Mutating a minibinder against a cupin

The target is a cupin from Betaproteobacteria: MSMHLMTIPPGAKSEPHYHVGYETGIYVLVGKVLTRWGAKLENEVISEAGEFLFIPAGVPHEAINLSTTEAARAVVARNHPAEQDQIQPYVAE

The starting binder is: QKEKSYRTIRVTLDIDDEDIEEEDFVETVISEFRKRLREALKESSAPFIIVKVRIKGKKAREYEAALLAALLFAFSELQ

Co-folded model of the target and the binder:
């Protein structure tokens, strides 16, 4: 299992991606994060500070900071002993 | 076209015990999380279940790292 801090500047987003063979957990520390998921990134959920989100392996997703003035911060965990070779870039149609 | 590939479930727990130790807090949360996820897996034909969790209570933020790790392991075991 790996964990890292993600900081999303005001008005920014993470790159869309998916994980082959492992699940993702996202815990929001500060701010609000809009997570989009699905083959066309068509589904949405908003996570606030203190909330966890768990996404199955193979589901494309991205994280968006809805604030134009405040950074959002989250801990991202992946249930994978070696993580780098399993991350695939995803270009939404 | 109207077929759903995804289902989202929401698990909210309120744990008021201010004297609870980390191990017992995590065990309480994980027990309920597994129960809710198993129920959703039995009820749903959707291949993917996304879970949003909110834990309320004074200790929730104190034990957040342990909770994230334990919840992710439980999520992975049941998928």

All structures and binding effects here are computed by a model rather than measured.

1. The first trial mutates the binder's isoleucine 50 to leucine, alanine 69 to arginine and leucine 72 to methionine. The prediction is a large regression from the starting sequence, which remains the working design. Originally, Ile50 in strand 2 rests against target Trp37, Leu53 and Pro56, while in helix 3 Ala69 meets target Met1 and Leu72 nestles among target Thr24, Phe54 and Ala77. The mutant cannot be placed reliably, so its contacts offer no explanation.

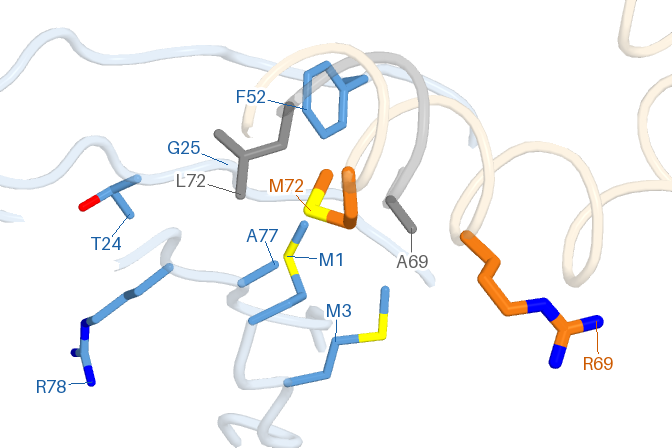
Leucine 72 to methionine and alanine 69 to arginine near target Met1, Thr24 and Ala77, with old side chains gray, new ones orange and target residues blue. In every panel, a dashed line is a polar contact in that particular model; only those that persist from model to model count as bonds in the text.

2. With lysine 52 to asparagine, leucine 68 to isoleucine and leucine 71 to valine, predicted binding is greatly diminished. Asn52 keeps a hydrogen bond to the target's Ile46 backbone but gives up the salt bridge to target Glu51. Leu68 spanned a hydrophobic patch including target Met3, Phe52 and Phe54; Ile68 reaches only target Tyr27 and Val75, and Val71 loses target Phe54. Side chains that branch close to the backbone may fill this surface less well.

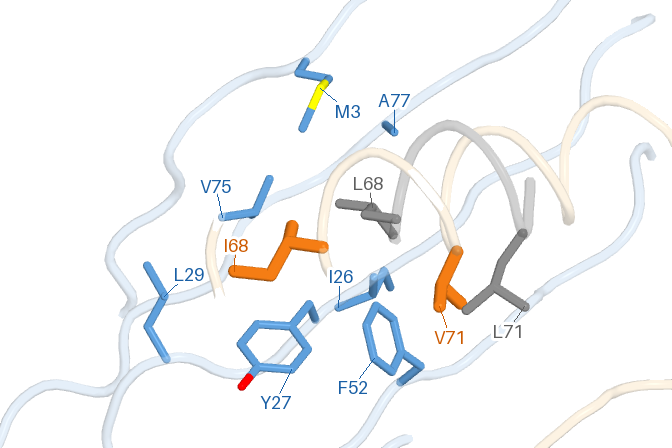
Leucine 68 to isoleucine and leucine 71 to valine beside target Tyr27, Phe52 and Val75.

3. If leucine 71 to glutamine, leucine 72 to tyrosine and phenylalanine 75 to tryptophan are tested, the mutant should come out far behind the working design. All three original side chains touch target Phe54. No dependable complex emerges, but adding a polar amide and larger rings plausibly disrupts this close hydrophobic fit.

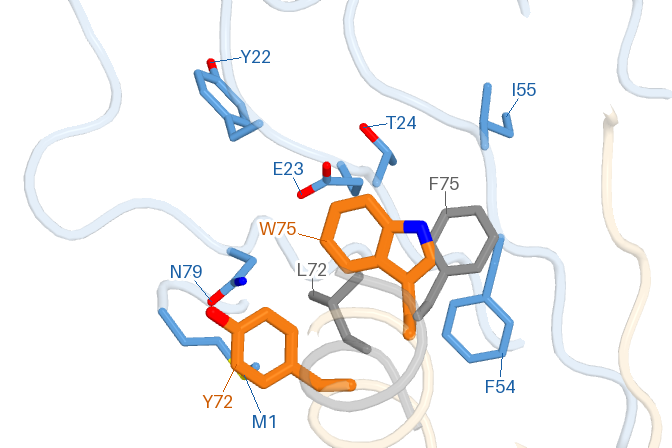
Leucine 72 to tyrosine and phenylalanine 75 to tryptophan, overlaid on the earlier design's pose near target Glu23, Thr24 and Phe54.

4. Next come valine 51 to phenylalanine, leucine 67 to aspartate and leucine 72 to valine. The computed verdict is a severely impaired binder. Val51 forms a backbone hydrogen bond with target Phe54, and Leu67 lies against target Phe52. The mutant's position is uncertain, though burying aspartate's charge against an aromatic ring would probably be costly.

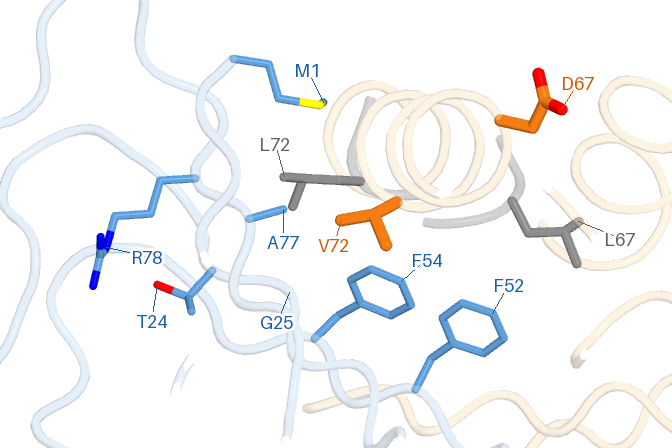
Leucine 72 to valine and leucine 67 to aspartate, superimposed on the earlier design's pose beside target Phe52, Phe54 and Ala77.

5. Changing isoleucine 50 to valine, valine 53 to arginine and phenylalanine 75 to leucine gives a steep predicted regression. Val53 pairs its backbone with target Phe52 and tucks its side chain against target Phe52 and Phe54; Phe75 covers target Phe54 through Pro56. The model finds no trustworthy arrangement. A long, charged arginine may be a poor substitute at such a nonpolar site.

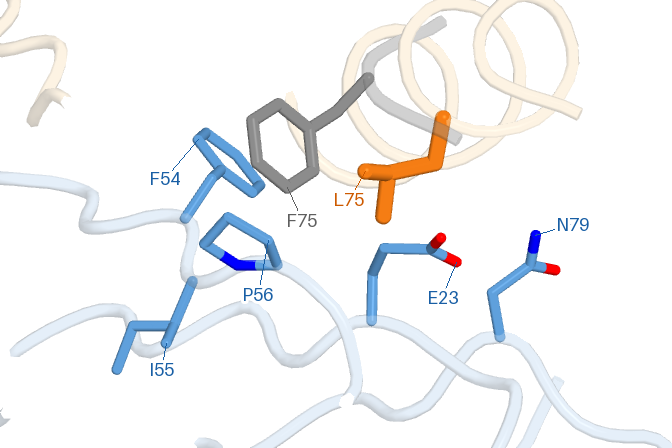
Phenylalanine 75 to leucine, overlaid on the earlier design's pose near target Phe54, Ile55 and Pro56.

6. In the mutant with lysine 4 to leucine, tyrosine 6 to serine and arginine 10 to glutamine, predicted binding is enhanced. Leu4 in helix 1 meets target Gly58, where lysine had no stable contact. Ser6 gives up tyrosine's contacts with target Trp37, Gly38 and Val59, but neighboring Ser5 now hydrogen-bonds to the target's Ala39 backbone. Arg10 only grazed target Val45; Gln10 in strand 1 rests on it and hydrogen-bonds to target Trp37 and the Glu44 backbone. These gains apparently outweigh the losses, which include Arg54's salt bridge to target Glu51. All three mutations enter the working design.

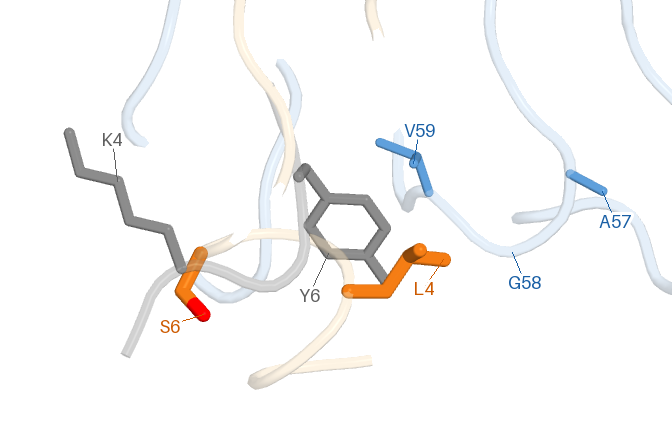
Tyrosine 6 to serine and lysine 4 to leucine near target Ala57, Gly58 and Val59, with the old binder overlaid on the new pose.

7. A variant combining isoleucine 50 to phenylalanine, phenylalanine 73 to glutamate and serine 76 to alanine should fall far behind the working design. Phe50 additionally reaches target Val59, but Glu73 loses a faint contact with target Met1, and Ala76 cannot keep serine's hydrogen bonds to target Glu23 and Asn79. The binder shifts, and its Leu4 and Ser5 lose their hold on target Gly58 and Gly38. This trial cannot show which mutation drives the shift.

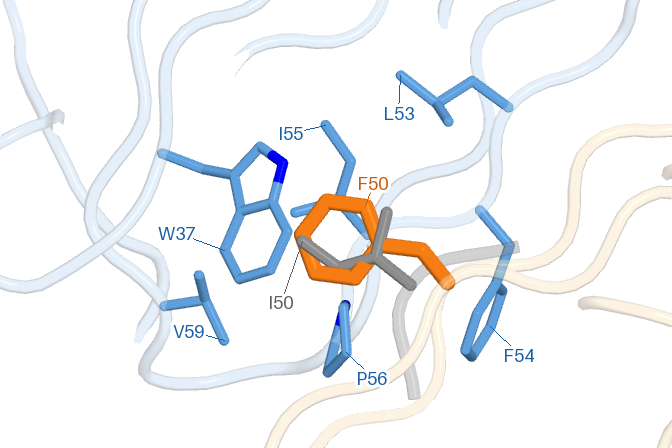
Isoleucine 50 to phenylalanine among target Trp37, Ile55, Pro56 and Val59.

8. For glutamate 64 to glutamine, alanine 69 to arginine and serine 76 to asparagine, the modelled verdict is a much weaker binder. Glu64's hydrogen bond to target Tyr27 dwindles to a passing contact, Arg69 leaves target Met1, and Asn76 touches that methionine instead of bonding to target Glu23 and Asn79. The pose moves again. Arg69 has now appeared in two poor variants, although never alone.

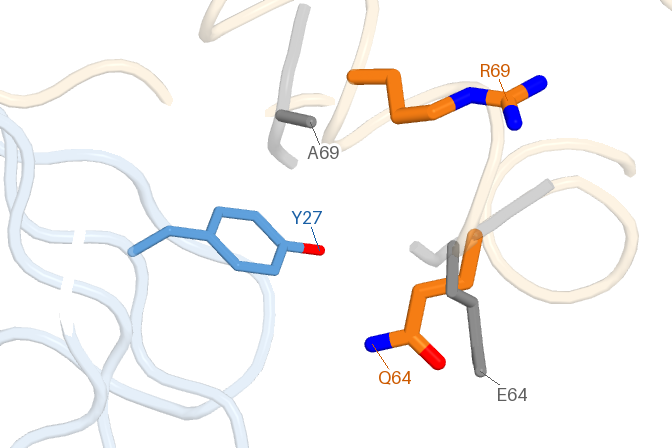
Glutamate 64 to glutamine and alanine 69 to arginine, shown with target Tyr27 and the old binder superimposed on the new pose.

9. Arginine 54 to methionine, leucine 68 to tyrosine and phenylalanine 75 to leucine together bring a large predicted setback. The mutations remove Arg54, which lies against target Glu51, and alter two broad contacts made by helix 3. The resulting complex is too uncertain to interpret, but tyrosine may be too bulky for Leu68's place over target Gly25.

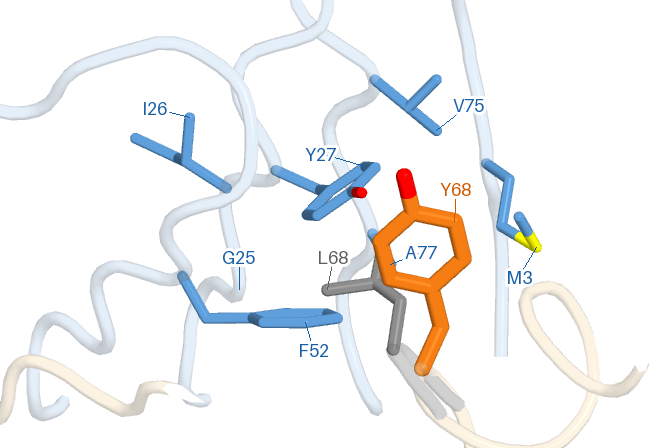
Leucine 68 to tyrosine beside target Gly25, Tyr27, Phe52 and Val75.

10. With serine 5 to glycine, phenylalanine 48 to tyrosine and valine 51 to lysine, expected binding drops sharply. Gly5 loses the hydrogen bond to target Ala39, and Tyr48 only brushes target Pro56, on which phenylalanine rested. Lys51 meets target Val45, and its backbone no longer bonds to target Phe54. This suggests that the pairing between binder and target strands is disturbed.

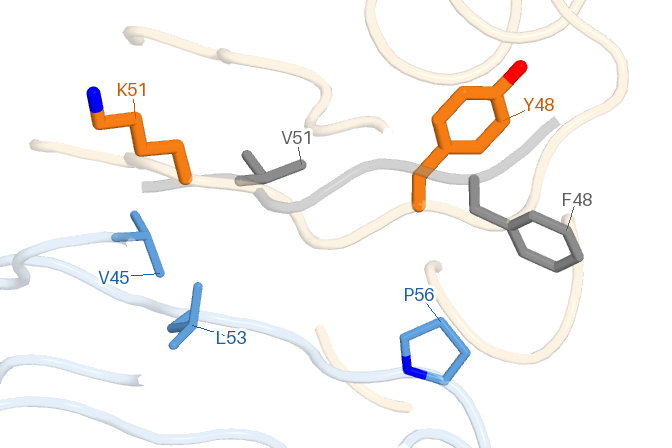
Valine 51 to lysine and phenylalanine 48 to tyrosine near target Val45, Leu53 and Pro56, with the old binder overlaid on the new pose.

11. If lysine 2 to asparagine, valine 51 to alanine and lysine 52 to leucine are tested, the mutant should come out ahead of the working design. Asn2 touches target Ala39 as lysine did. Ala51 keeps the backbone bond to target Phe54 and now also sits against that residue, as does binder Phe33. Leu52 gives up the salt bridge to target Glu51 and the bond to target Ile46, lying instead against target Val45 and Leu53. Those nonpolar neighbors may suit leucine better, though its contribution is not isolated. All three mutations are carried forward.

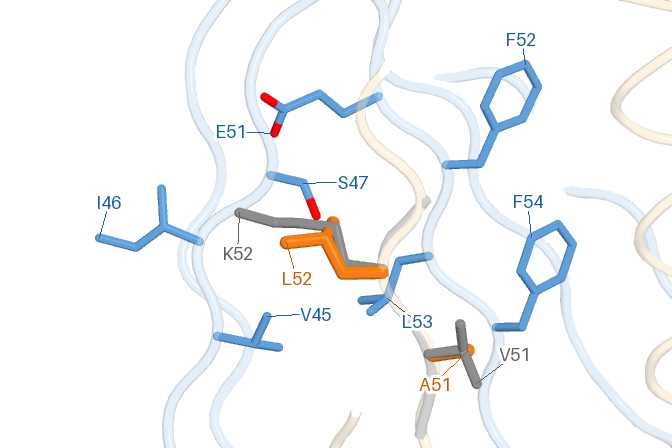
Lysine 52 to leucine and valine 51 to alanine beside target Val45, Glu51, Leu53 and Phe54.

12. The next variant carries glutamine 10 to tryptophan, valine 53 to glutamine and alanine 69 to isoleucine. The computed verdict is a heavily impaired binder. Trp10 retains target Val45 but loses the hydrogen bond to target Trp37, while Ile69 meets target Met3 instead of Met1. Gln53 loses both the backbone bond and the side-chain contact with target Phe52, again suggesting that strand pairing matters.

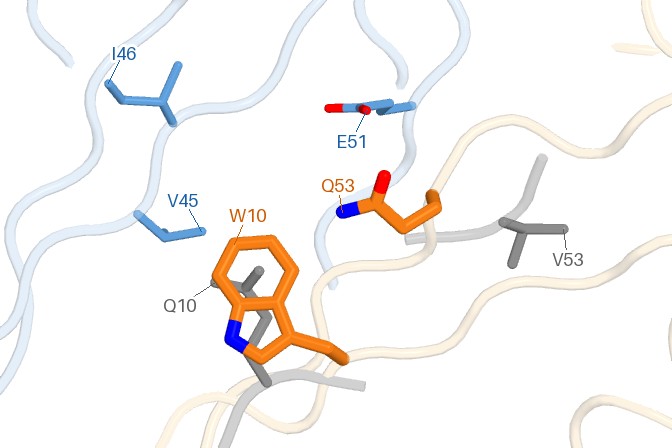
Glutamine 10 to tryptophan and valine 53 to glutamine near target Val45, Ile46 and Glu51, with the old binder superimposed on the new pose.

13. Glutamate 3 to asparagine, glutamate 64 to alanine and serine 76 to alanine produce essentially no predicted change, and the working design stays. Position 3 has no lasting target contact either way. Ala64 and Ala76 still touch target Tyr27 and Glu23, respectively, but the hydrogen bonds are gone. Those bonds therefore look dispensable, and losing Ser76's is unlikely by itself to explain trial 7.

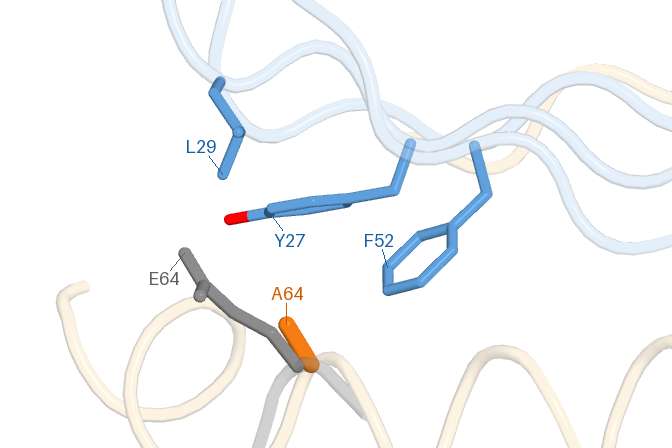
Glutamate 64 to alanine beside target Tyr27, Leu29 and Phe52.

14. In the mutant with threonine 8 to isoleucine, isoleucine 50 to phenylalanine and leucine 71 to alanine, predicted binding is diminished. Ile8 adds target Val45 to its contact with Trp37, and Phe50 adds target Ile55 and Val59. However, Ala71 no longer reaches target Phe52, and binder Asn2, Leu4 and Ser5 lose contacts. Extra packing at the margin apparently fails to offset these losses.

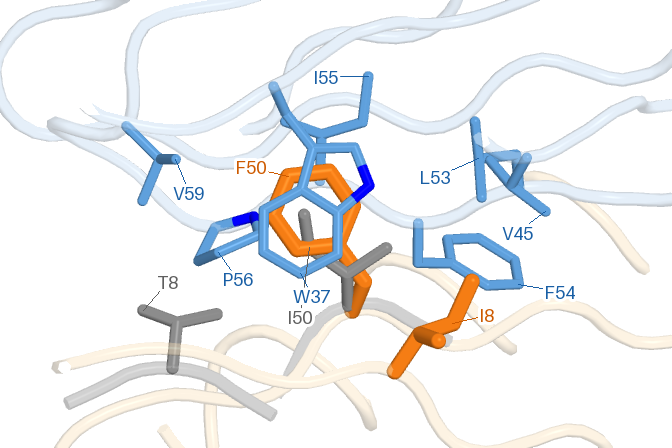
Isoleucine 50 to phenylalanine and threonine 8 to isoleucine near target Trp37, Val45, Ile55 and Val59.

15. Tested together, valine 53 to tyrosine, leucine 68 to tyrosine and phenylalanine 75 to methionine should finish far behind the working design. The original residues cover target Phe52 and Phe54 between them. With no credible placement for the mutant, crowding by the tyrosines is only a possible explanation.

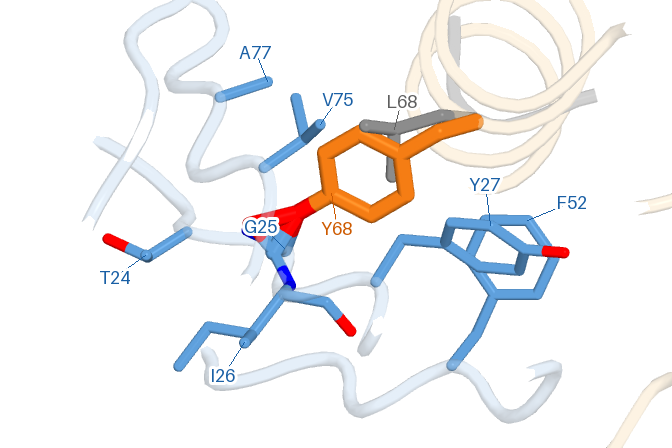
Leucine 68 to tyrosine among target Gly25, Tyr27, Phe52 and Ala77.

16. For glutamate 3 to asparagine, isoleucine 50 to phenylalanine and alanine 65 to leucine, the modelled verdict is a roughly equivalent binder, so the working design is retained. Asn3 again makes no stable contact. Phe50 spreads onto target Val45, Leu53 and Ile55, and Leu65 meets target Val75 where alanine skimmed target Met3, but binder Asn2 and Ser5 lose contacts. Phenylalanine can thus be accommodated at position 50, suggesting that its companion mutations contributed to the declines in trials 7 and 14.

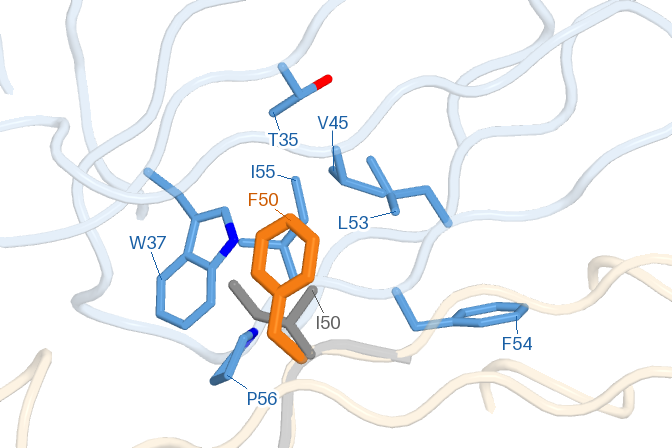
Isoleucine 50 to phenylalanine beside target Trp37, Val45, Leu53 and Pro56.

The best design is that of trial 11, which also keeps the mutations of trial 6. It has a confidently modelled interface and far better predicted binding than the start.

Its sequence is: QNELSSRTIQVTLDIDDEDIEEEDFVETVISEFRKRLREALKESSAPFIIALVRIKGKKAREYEAALLAALLFAFSELQ

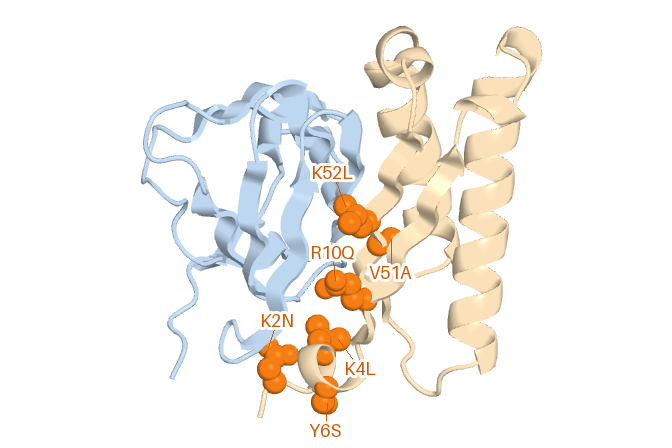
The whole final complex, with the target pale blue, the binder pale orange and side chains that differ from the start as orange spheres.

Against this target, the predictions favor a binder that pairs a strand with the backbone of target Phe52 and Phe54 and covers their rings with a hydrophobic helix. On the strand, that means small nonpolar residues at binder positions 51 and 53, leucine at 52 facing target Val45 and Leu53, and a hydrophobe at 50 against target Trp37 and Pro56. On the helix, it means leucines at 67, 68, 71 and 72 and phenylalanine at 75. Binder Leu4, Ser5 and Gln10 extend the interface to target Gly58, Ala39 and Trp37, whereas the hydrogen bonds from Glu64 and Ser76 appear optional.

The predictions discourage charged, polar or bulky replacements at 51 and 53, reshaping the helix's hydrophobic face, and enlarging Ala69. Because every trial combines mutations, these preferences are inferences from groups of changes.